A surface that mixes oily and charged groups poses a double problem: a partner must cover the hydrocarbon without stranding the charges. The DUF7294 domain-containing protein from Eurybiavirus presented such a site, largely helical, with leucine, tyrosine and methionine side chains alongside acids and arginines. The binder was a nanobody of 116 residues, numbered here sequentially along the chain rather than by an antibody scheme.

Target sequence: MLSLYNVLSILLMFYDEQETLEKVIVDIPSRTFTIVSDKGDTKKISCNPDQFMRVLEVVREMVPVTDVSYV

Starting nanobody: QVQLQESGGGLVQAGGSLRLSCVASGRTVSDLISVWFRQAPGKERKFVAAIQDTRTRYAESVKGRFTISRDNAKNTVHLQMNSLKPEDTAVYYCHSPDRYTDGDYWGKGTQVTVSS

Predicted complex (target, then binder):
């Protein structure tokens, strides 16, 4: 289970010049985020209910709405 | 325990500049992810910018106008705000998640008002 620190670190990792964030896939029933880069790298984050709401808020604030999808 | 304190807010004319500071205590800013959020009256808090090590991220609405940076010697994170617009009017908050828990830290905020 990951903290908000780890989520922010992952989101920031894709903002250097060599790799960018392509999309974030949100699975609400499983409280899971899949973060995908333009180079095909993926990171999967599973959250408890409280973490999920905080992480979702950050994702929606930091990631353009066109790059967020829900399953 | 980490404490964050913002400063540098104020009233400025559109097109002007301000520099916000967030001083950390209890931990070295180089060990933190530091985030600026802003909240206009009656609206939800919005992400502005974040920094970890050399990585930075900006909200689309501020790219090219705002720059986040870190001064490790002063244990301070800065937000340089240029080409300010009335829509930038908000209380600006400094935020850092706790590395080891589910908790996080917030400053009390600093008011920025941009007049047209």
């Amino acid at each position: 289970m990951l903290s908000l620190y780890n989520v922010l670190s992952i989101l920031l990792m894709f903002y250097d010049e060599q790799e960018t964030l392509e999309k974030v896939i949100v699975d609400i029933p499983s409280r899971t985020f899949t973060i995908v880069s333009d180079k095909g790298d993926t990171k999967k984050i599973s959250c408890n209910p409280d973490q999920f709401m905080r992480v979702l808020e950050v994702v929606r604030e930091m990631v353009p709405v066109t790059d967020v999808s829900y399953v | 325990q980490v404490q964050l304190q913002e400063s540098g807010g104020g009233l400025v004319q559109a097109g002007g500049s301000l520099r916000l500071s967030c001083v950390a205590s209890g931990r070295t800013v180089s060990d933190l992810i530091s985030v600026w959020f802003r909240q206009a009256p009656g609206k939800e808090r919005k992400f502005v910018a974040a920094i970890q090590d050399t990585r930075t991220r900006y909200a689309e609405s501020v790219k090219g106008r705002f720059t986040i940076s870190r001064d490790n010697a002063k244990n301070t994170v800065h937000l340089q705000m240029n080409s300010l617009k009335p829509e930038d009017t908000a209380v600006y908050y400094c935020h850092s998640p706790d590395r080891y828990t589910d908790g996080d830290y917030w400053g009390k905020g600093t008011q920025v008002t941009v007049s047209s």

Every structure, and every verdict on whether binding rose, fell or held, came from computation rather than measurement.

In the starting model, the binder's I33, A50 and P97 covered a patch formed by the target's L4, Y5, L8, S9 and L12. The nanobody's framework also took part, with F37 and F47 against target E61 and R45 paired with target E57. Each round made substitutions in the working design, the best binder so far, and was judged against it.

In round 1, Q52Y/R57F in the binder was expected to lower affinity for the target. Both positions lay in CDR2, where Q52 had hydrogen-bonded to target Y5 and S9, and R57 had rested against target Y15 and M62 while bonding to the M62 backbone. Aromatic rings may have been unable to reproduce these polar links, but the variant could not be placed reliably, so its contacts were unknown.

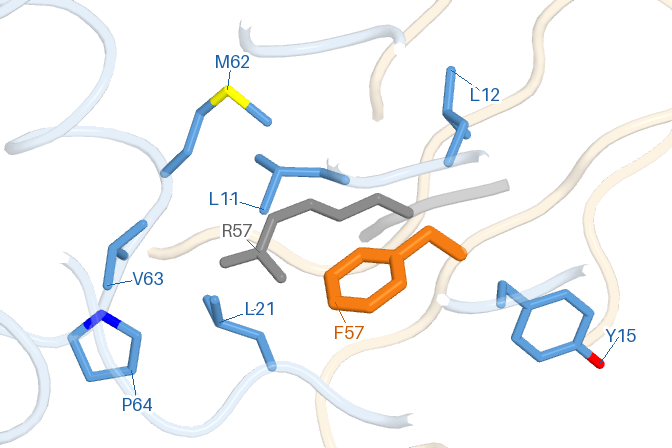
R57F near target L12, Y15 and M62, with the old side chain in gray, the new one in orange and target residues in blue. Only one of the repeated predictions is pictured each time, with dashes for its possible hydrogen bonds; the description keeps to bonds found in a majority of the models.

Round 2 compared I33V/Q52H/R57M with the working design, and the computed outcome was negative for binding. The same CDR2 hydrogen bonds were put at risk, while valine shortened a CDR1 side chain that had touched target Y5, L8 and S9. No dependable structure emerged to apportion the loss.

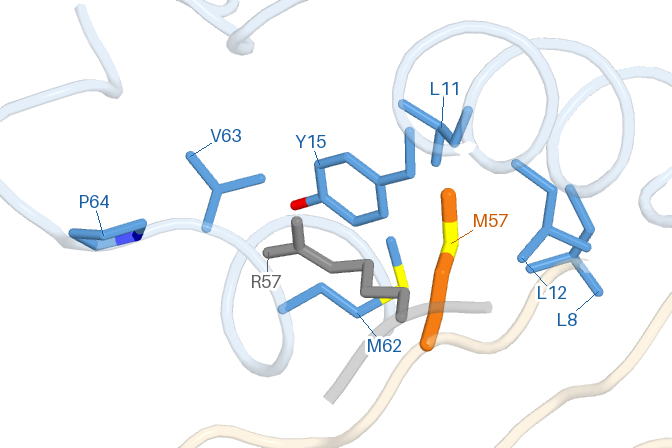
R57M beside target L12, Y15 and M62.

The Q52T/D53R/R57F form of round 3 was predicted to grip the target less tightly, and its placement was again uncertain. Binder D53 had made no steady contact, so suspicion fell on the other two substitutions, although the charge reversal could have acted indirectly.

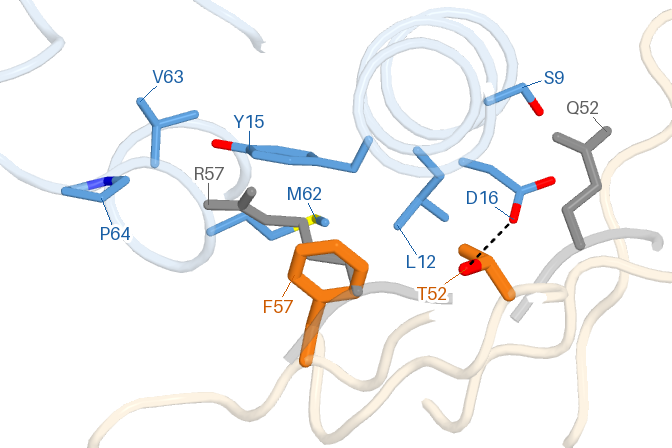
R57F and Q52T with target S9, L12, Y15 and M62.

Computationally, the binder carrying R55L/D102G in round 4 bound less favorably than the working design. Its R55, in CDR2, had leaned on target M13, while D102, in CDR3, had hydrogen-bonded to target Q51 and, through its backbone, to R54. Glycine removed a polar side chain and may have loosened the loop, but no trustworthy pose was available to confirm this.

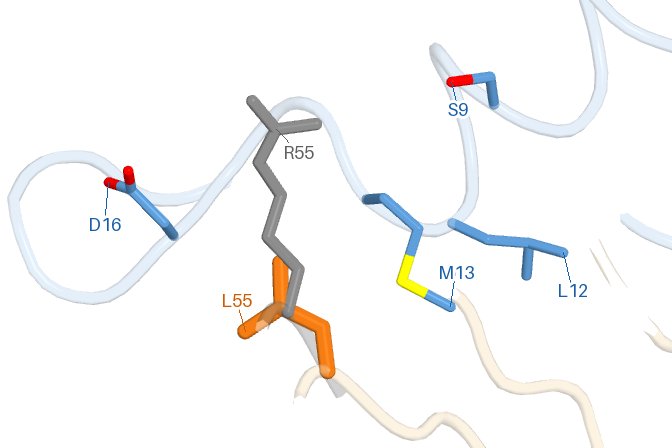
R55L among target S9, L12, M13 and D16.

Carrying R55K/R99S/D104I in round 5, the binder formed a weaker predicted interaction, with no well-defined geometry. Lysine preserved the charge at 55, but serine gave up the long CDR3 side chain that had lain along target Y5 and hydrogen-bonded to it. Isoleucine replaced a CDR3 acid that had grazed target L4 and R54. Any of these might have mattered.

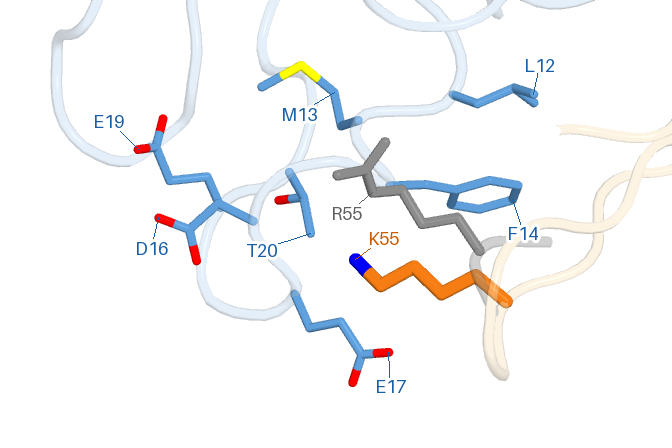
R55K near target M13, D16 and E17.

Adding D98T/D104H in round 6 was expected to make binding weaker. The binder's aspartates had only brushed the target, D98 at Y5 and D104 at L4 and R54, and the variant's position was unresolved. Such faint contacts explained little, though a loss of attraction to target R54 was conceivable.

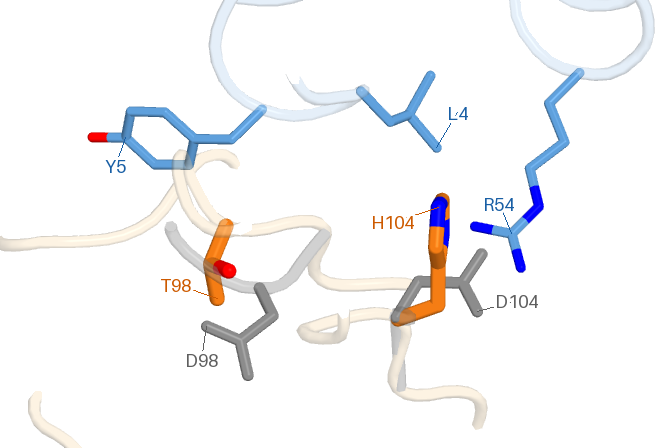
D104H and D98T near target L4, Y5 and R54, with the variant laid onto the earlier design's pose.

In round 7, P97V/D102S was expected to leave affinity about intact. Valine covered target L4, Y5 and L8 as proline had. Serine gave up the aspartate's links to target Q51 and R54, hydrogen-bonding instead to S3 and the backbone of L4 and Y5. One set of polar partners had apparently been traded for another of similar worth, and the starting sequence remained the working design.

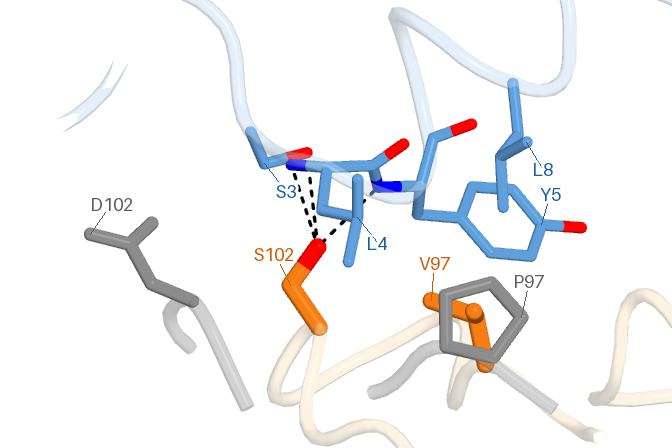
D102S and P97V with target S3, L4, Y5 and L8, the old binder laid onto the new pose.

For D31S/D104G in round 8, the calculation came out negative for binding and gave no credible arrangement of the complex. Binder D31, in CDR1, had merely skimmed target Y5. The contacts offered no clear cause, but this was another setback that included removing the acid at binder position 104.

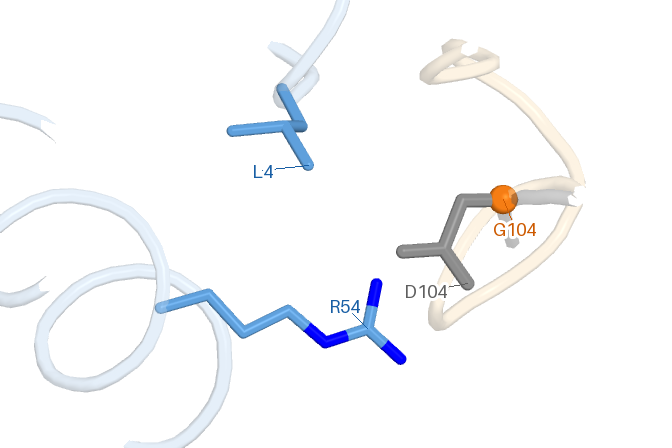
D104G beside target L4 and R54, with the variant laid onto the earlier design's pose.

The V35F/R57Y form of round 9 was predicted to grip the target far more tightly. In CDR1, V35 had hardly reached target L8, whereas phenylalanine spanned L8, L12 and M62, plausibly filling a hydrophobic space that valine left open. Tyrosine at 57 exchanged the arginine's hold on target M62 for a seat against L12, Y15 and D16, a mixed surface suited to a ring with a polar tip.

The pose shifted as well. In the binder's framework, E44 formed a salt bridge with target R60, K46 bonded to that residue's backbone and F47 reached target Y15, while I33 and Q52 lost their contacts with target S9. Neither substitution could be credited alone, and both entered the working design.

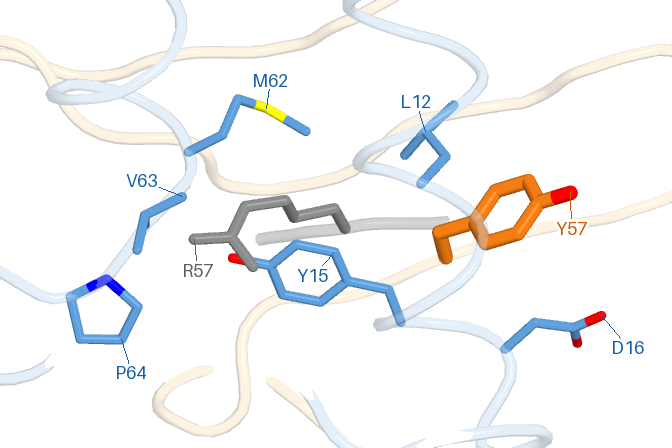
R57Y with target L12, Y15, D16 and M62.

In round 10, the binder carrying F35L/Y57V/P97V bound far less favorably in the calculation. Leucine at 35 kept only a glancing touch on target M62, valine at 57 retained L12 and Y15 but lost D16, and the framework's links to target R60 disappeared. Valine at 97 preserved its contacts, as in round 7, so the loss of the two rings was the likelier cause. Hydrophobicity without their size and shape seemed insufficient.

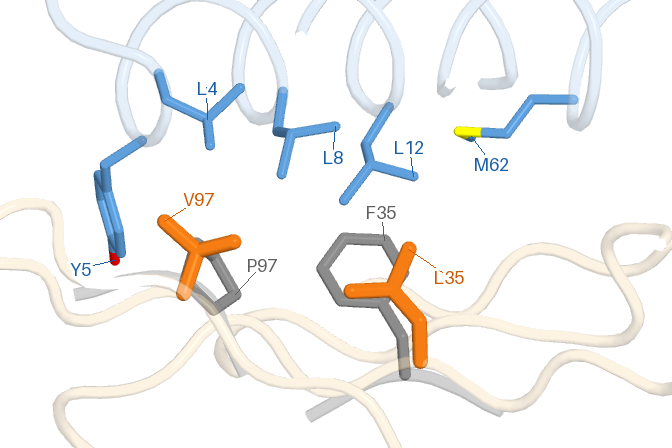
P97V and F35L among target L4, Y5, L8, L12 and M62.

With Q52W/R55Y in round 11, the modelled interaction was much weaker than that of the working design. By then, binder Q52 was hydrogen-bonded to target Y5 and binder R55 formed a salt bridge with target D16. Tyrosine could not supply that charge, and tryptophan may have crowded the edge of the site, though the lack of a reliable pose left both ideas untested.

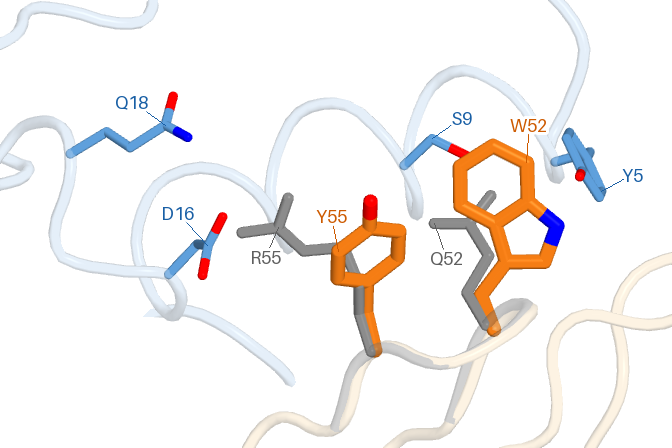
Q52W and R55Y near target Y5, S9 and D16, with the variant laid onto the earlier design's pose.

Adding Y58W/D104E in round 12 was predicted to make binding tighter. Binder D104 had come to rest on target L4 and form a salt bridge with R54, and glutamate kept both interactions with a longer reach. At 58, in CDR2, a faint contact with target Y15 became faint contacts with E61 and M62. The pose moved, carrying binder F35 away from target L12 and M62 and toward V58. These exchanges did not clearly explain the gain, but the pair was carried forward.

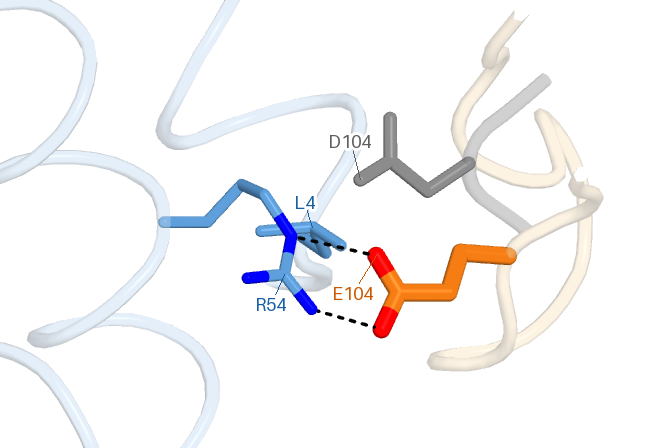
D104E beside target L4 and R54.

In round 13, Y57F/E104N was expected to lower affinity sharply. Binder Y57 had been hydrogen-bonding to the backbone of target L12 and touching L12, Y15, D16 and M62. Phenylalanine, lacking the hydroxyl, kept only nonpolar contact with L12 and Y15. Asparagine at 104 still met target L4 but lost the salt bridge to R54, and the pose shifted. Each substitution thus removed a polar anchor, and their shares of the loss could not be separated.

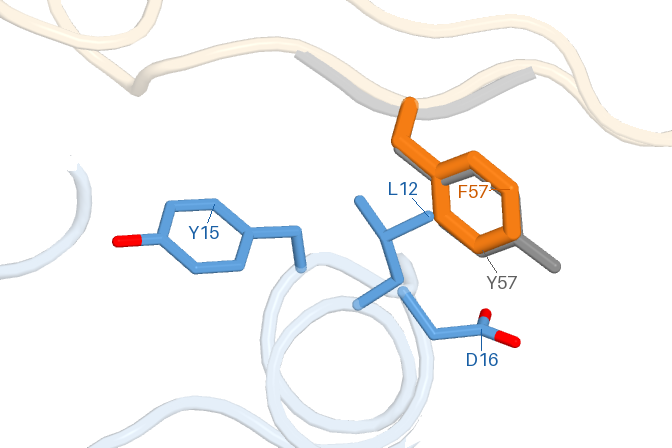
Y57F with target L12, Y15 and D16, the old binder laid onto the new pose.

Round 14 set P97L/D102E against the working design, with a strongly negative computed outcome. Leucine met the same target L4, Y5 and L8 as proline. Binder D102 had hydrogen-bonded to target N48, Q51 and the L4 backbone, whereas glutamate turned to S3 and Y5 in a shifted pose. Since the smaller valine and serine had been tolerated together at these positions, added bulk may have displaced CDR3.

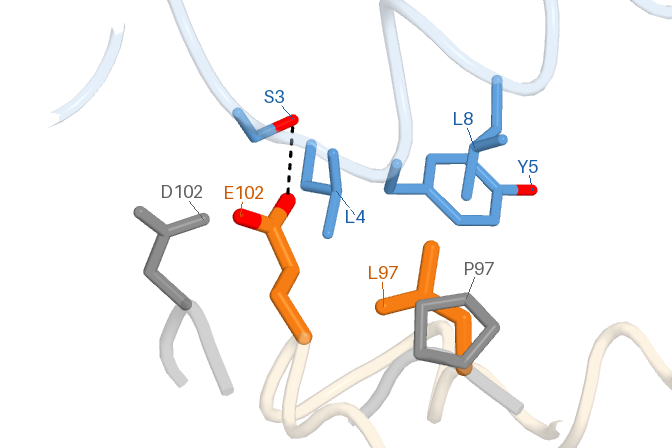
D102E and P97L with target S3, L4, Y5 and L8, the old binder laid onto the new pose.

The T28S/W58V/R99A form of round 15 was predicted to grip the target more tightly. Position 28, in CDR1, made no steady contact before or after, and valine at 58 only grazed target Y15. Alanine at 99 still touched target Y5, without the arginine's hydrogen bond. Meanwhile, binder F35 left target V58 and regained L12 and M62. Trimming peripheral side chains may have let this ring settle, though no single substitution was isolated. All three joined the working design.

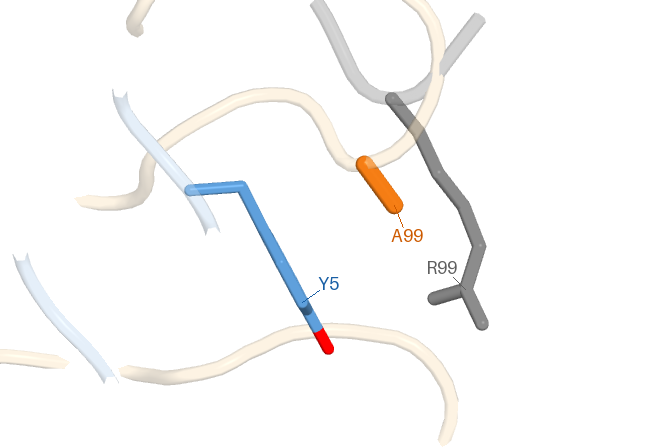
R99A beside target Y5.

Computationally, the binder carrying D102S/E104L in round 16 bound far less favorably, and its pose was indeterminate. Binder D102 had by then only light contact with target S3, L4 and Q51, and serine had been tolerated there in round 7. The likelier cause was leucine at 104, which might suit target L4 but could not pair with R54.

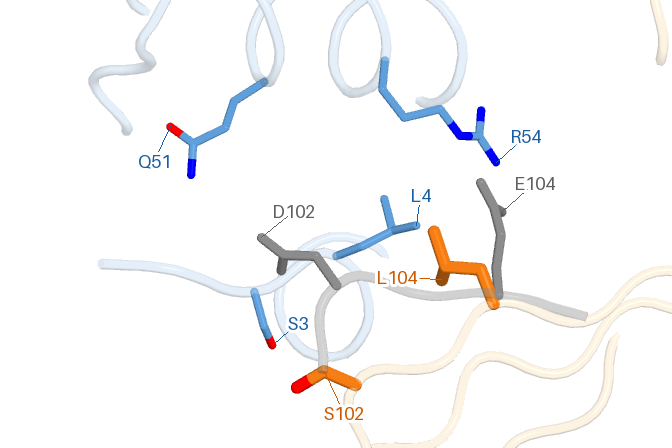
E104L and D102S near target S3, L4, Q51 and R54, with the variant laid onto the earlier design's pose.

The best design overall was that of round 15, which differed from the start by T28S/V35F/R57Y/Y58V/R99A/D104E. It had a confidently modelled interface and was predicted to bind far better than the starting nanobody.

Final nanobody: QVQLQESGGGLVQAGGSLRLSCVASGRSVSDLISFWFRQAPGKERKFVAAIQDTRTYVAESVKGRFTISRDNAKNTVHLQMNSLKPEDTAVYYCHSPDAYTDGEYWGKGTQVTVSS

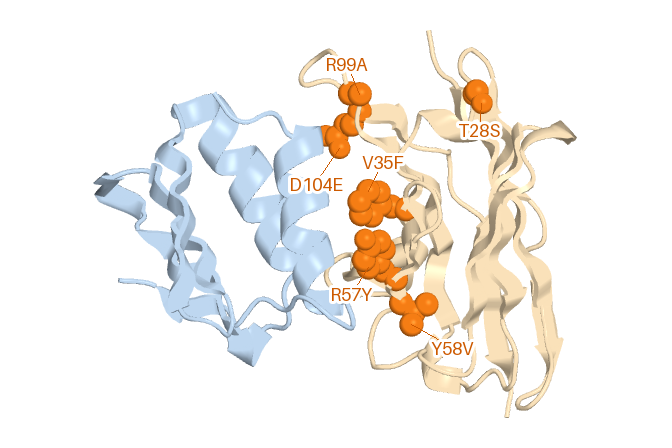
The whole final complex, with the target in pale blue, the binder in pale orange and side chains that differ from the start as orange spheres.

For this target, the predictions favored an aromatic center bordered by complementary charges. The binder's F35 covered target L8, L12 and M62, and its Y57 lay against L12, Y15 and D16, supported by framework F37 and F47. Compact side chains at binder positions 33, 97 and 99 served the surface around target Y5. At the rim, the models paired binder E104 with target R54, binder E44 with target R60, and binder R45 with target E57 and E61, although the framework positions were never varied.

Because substitutions always came in groups, the cautions remained inferences. The predictions disfavored smaller aliphatic residues at binder positions 35 and 57, loss of the hydroxyl at 57, joint enlargement of 97 and 102, and replacement of Q52 or R55. The most often repeated pattern was at 104, where every variant lacking an acid was predicted to bind worse, suggesting that a binder should keep a carboxylate within reach of the target's R54.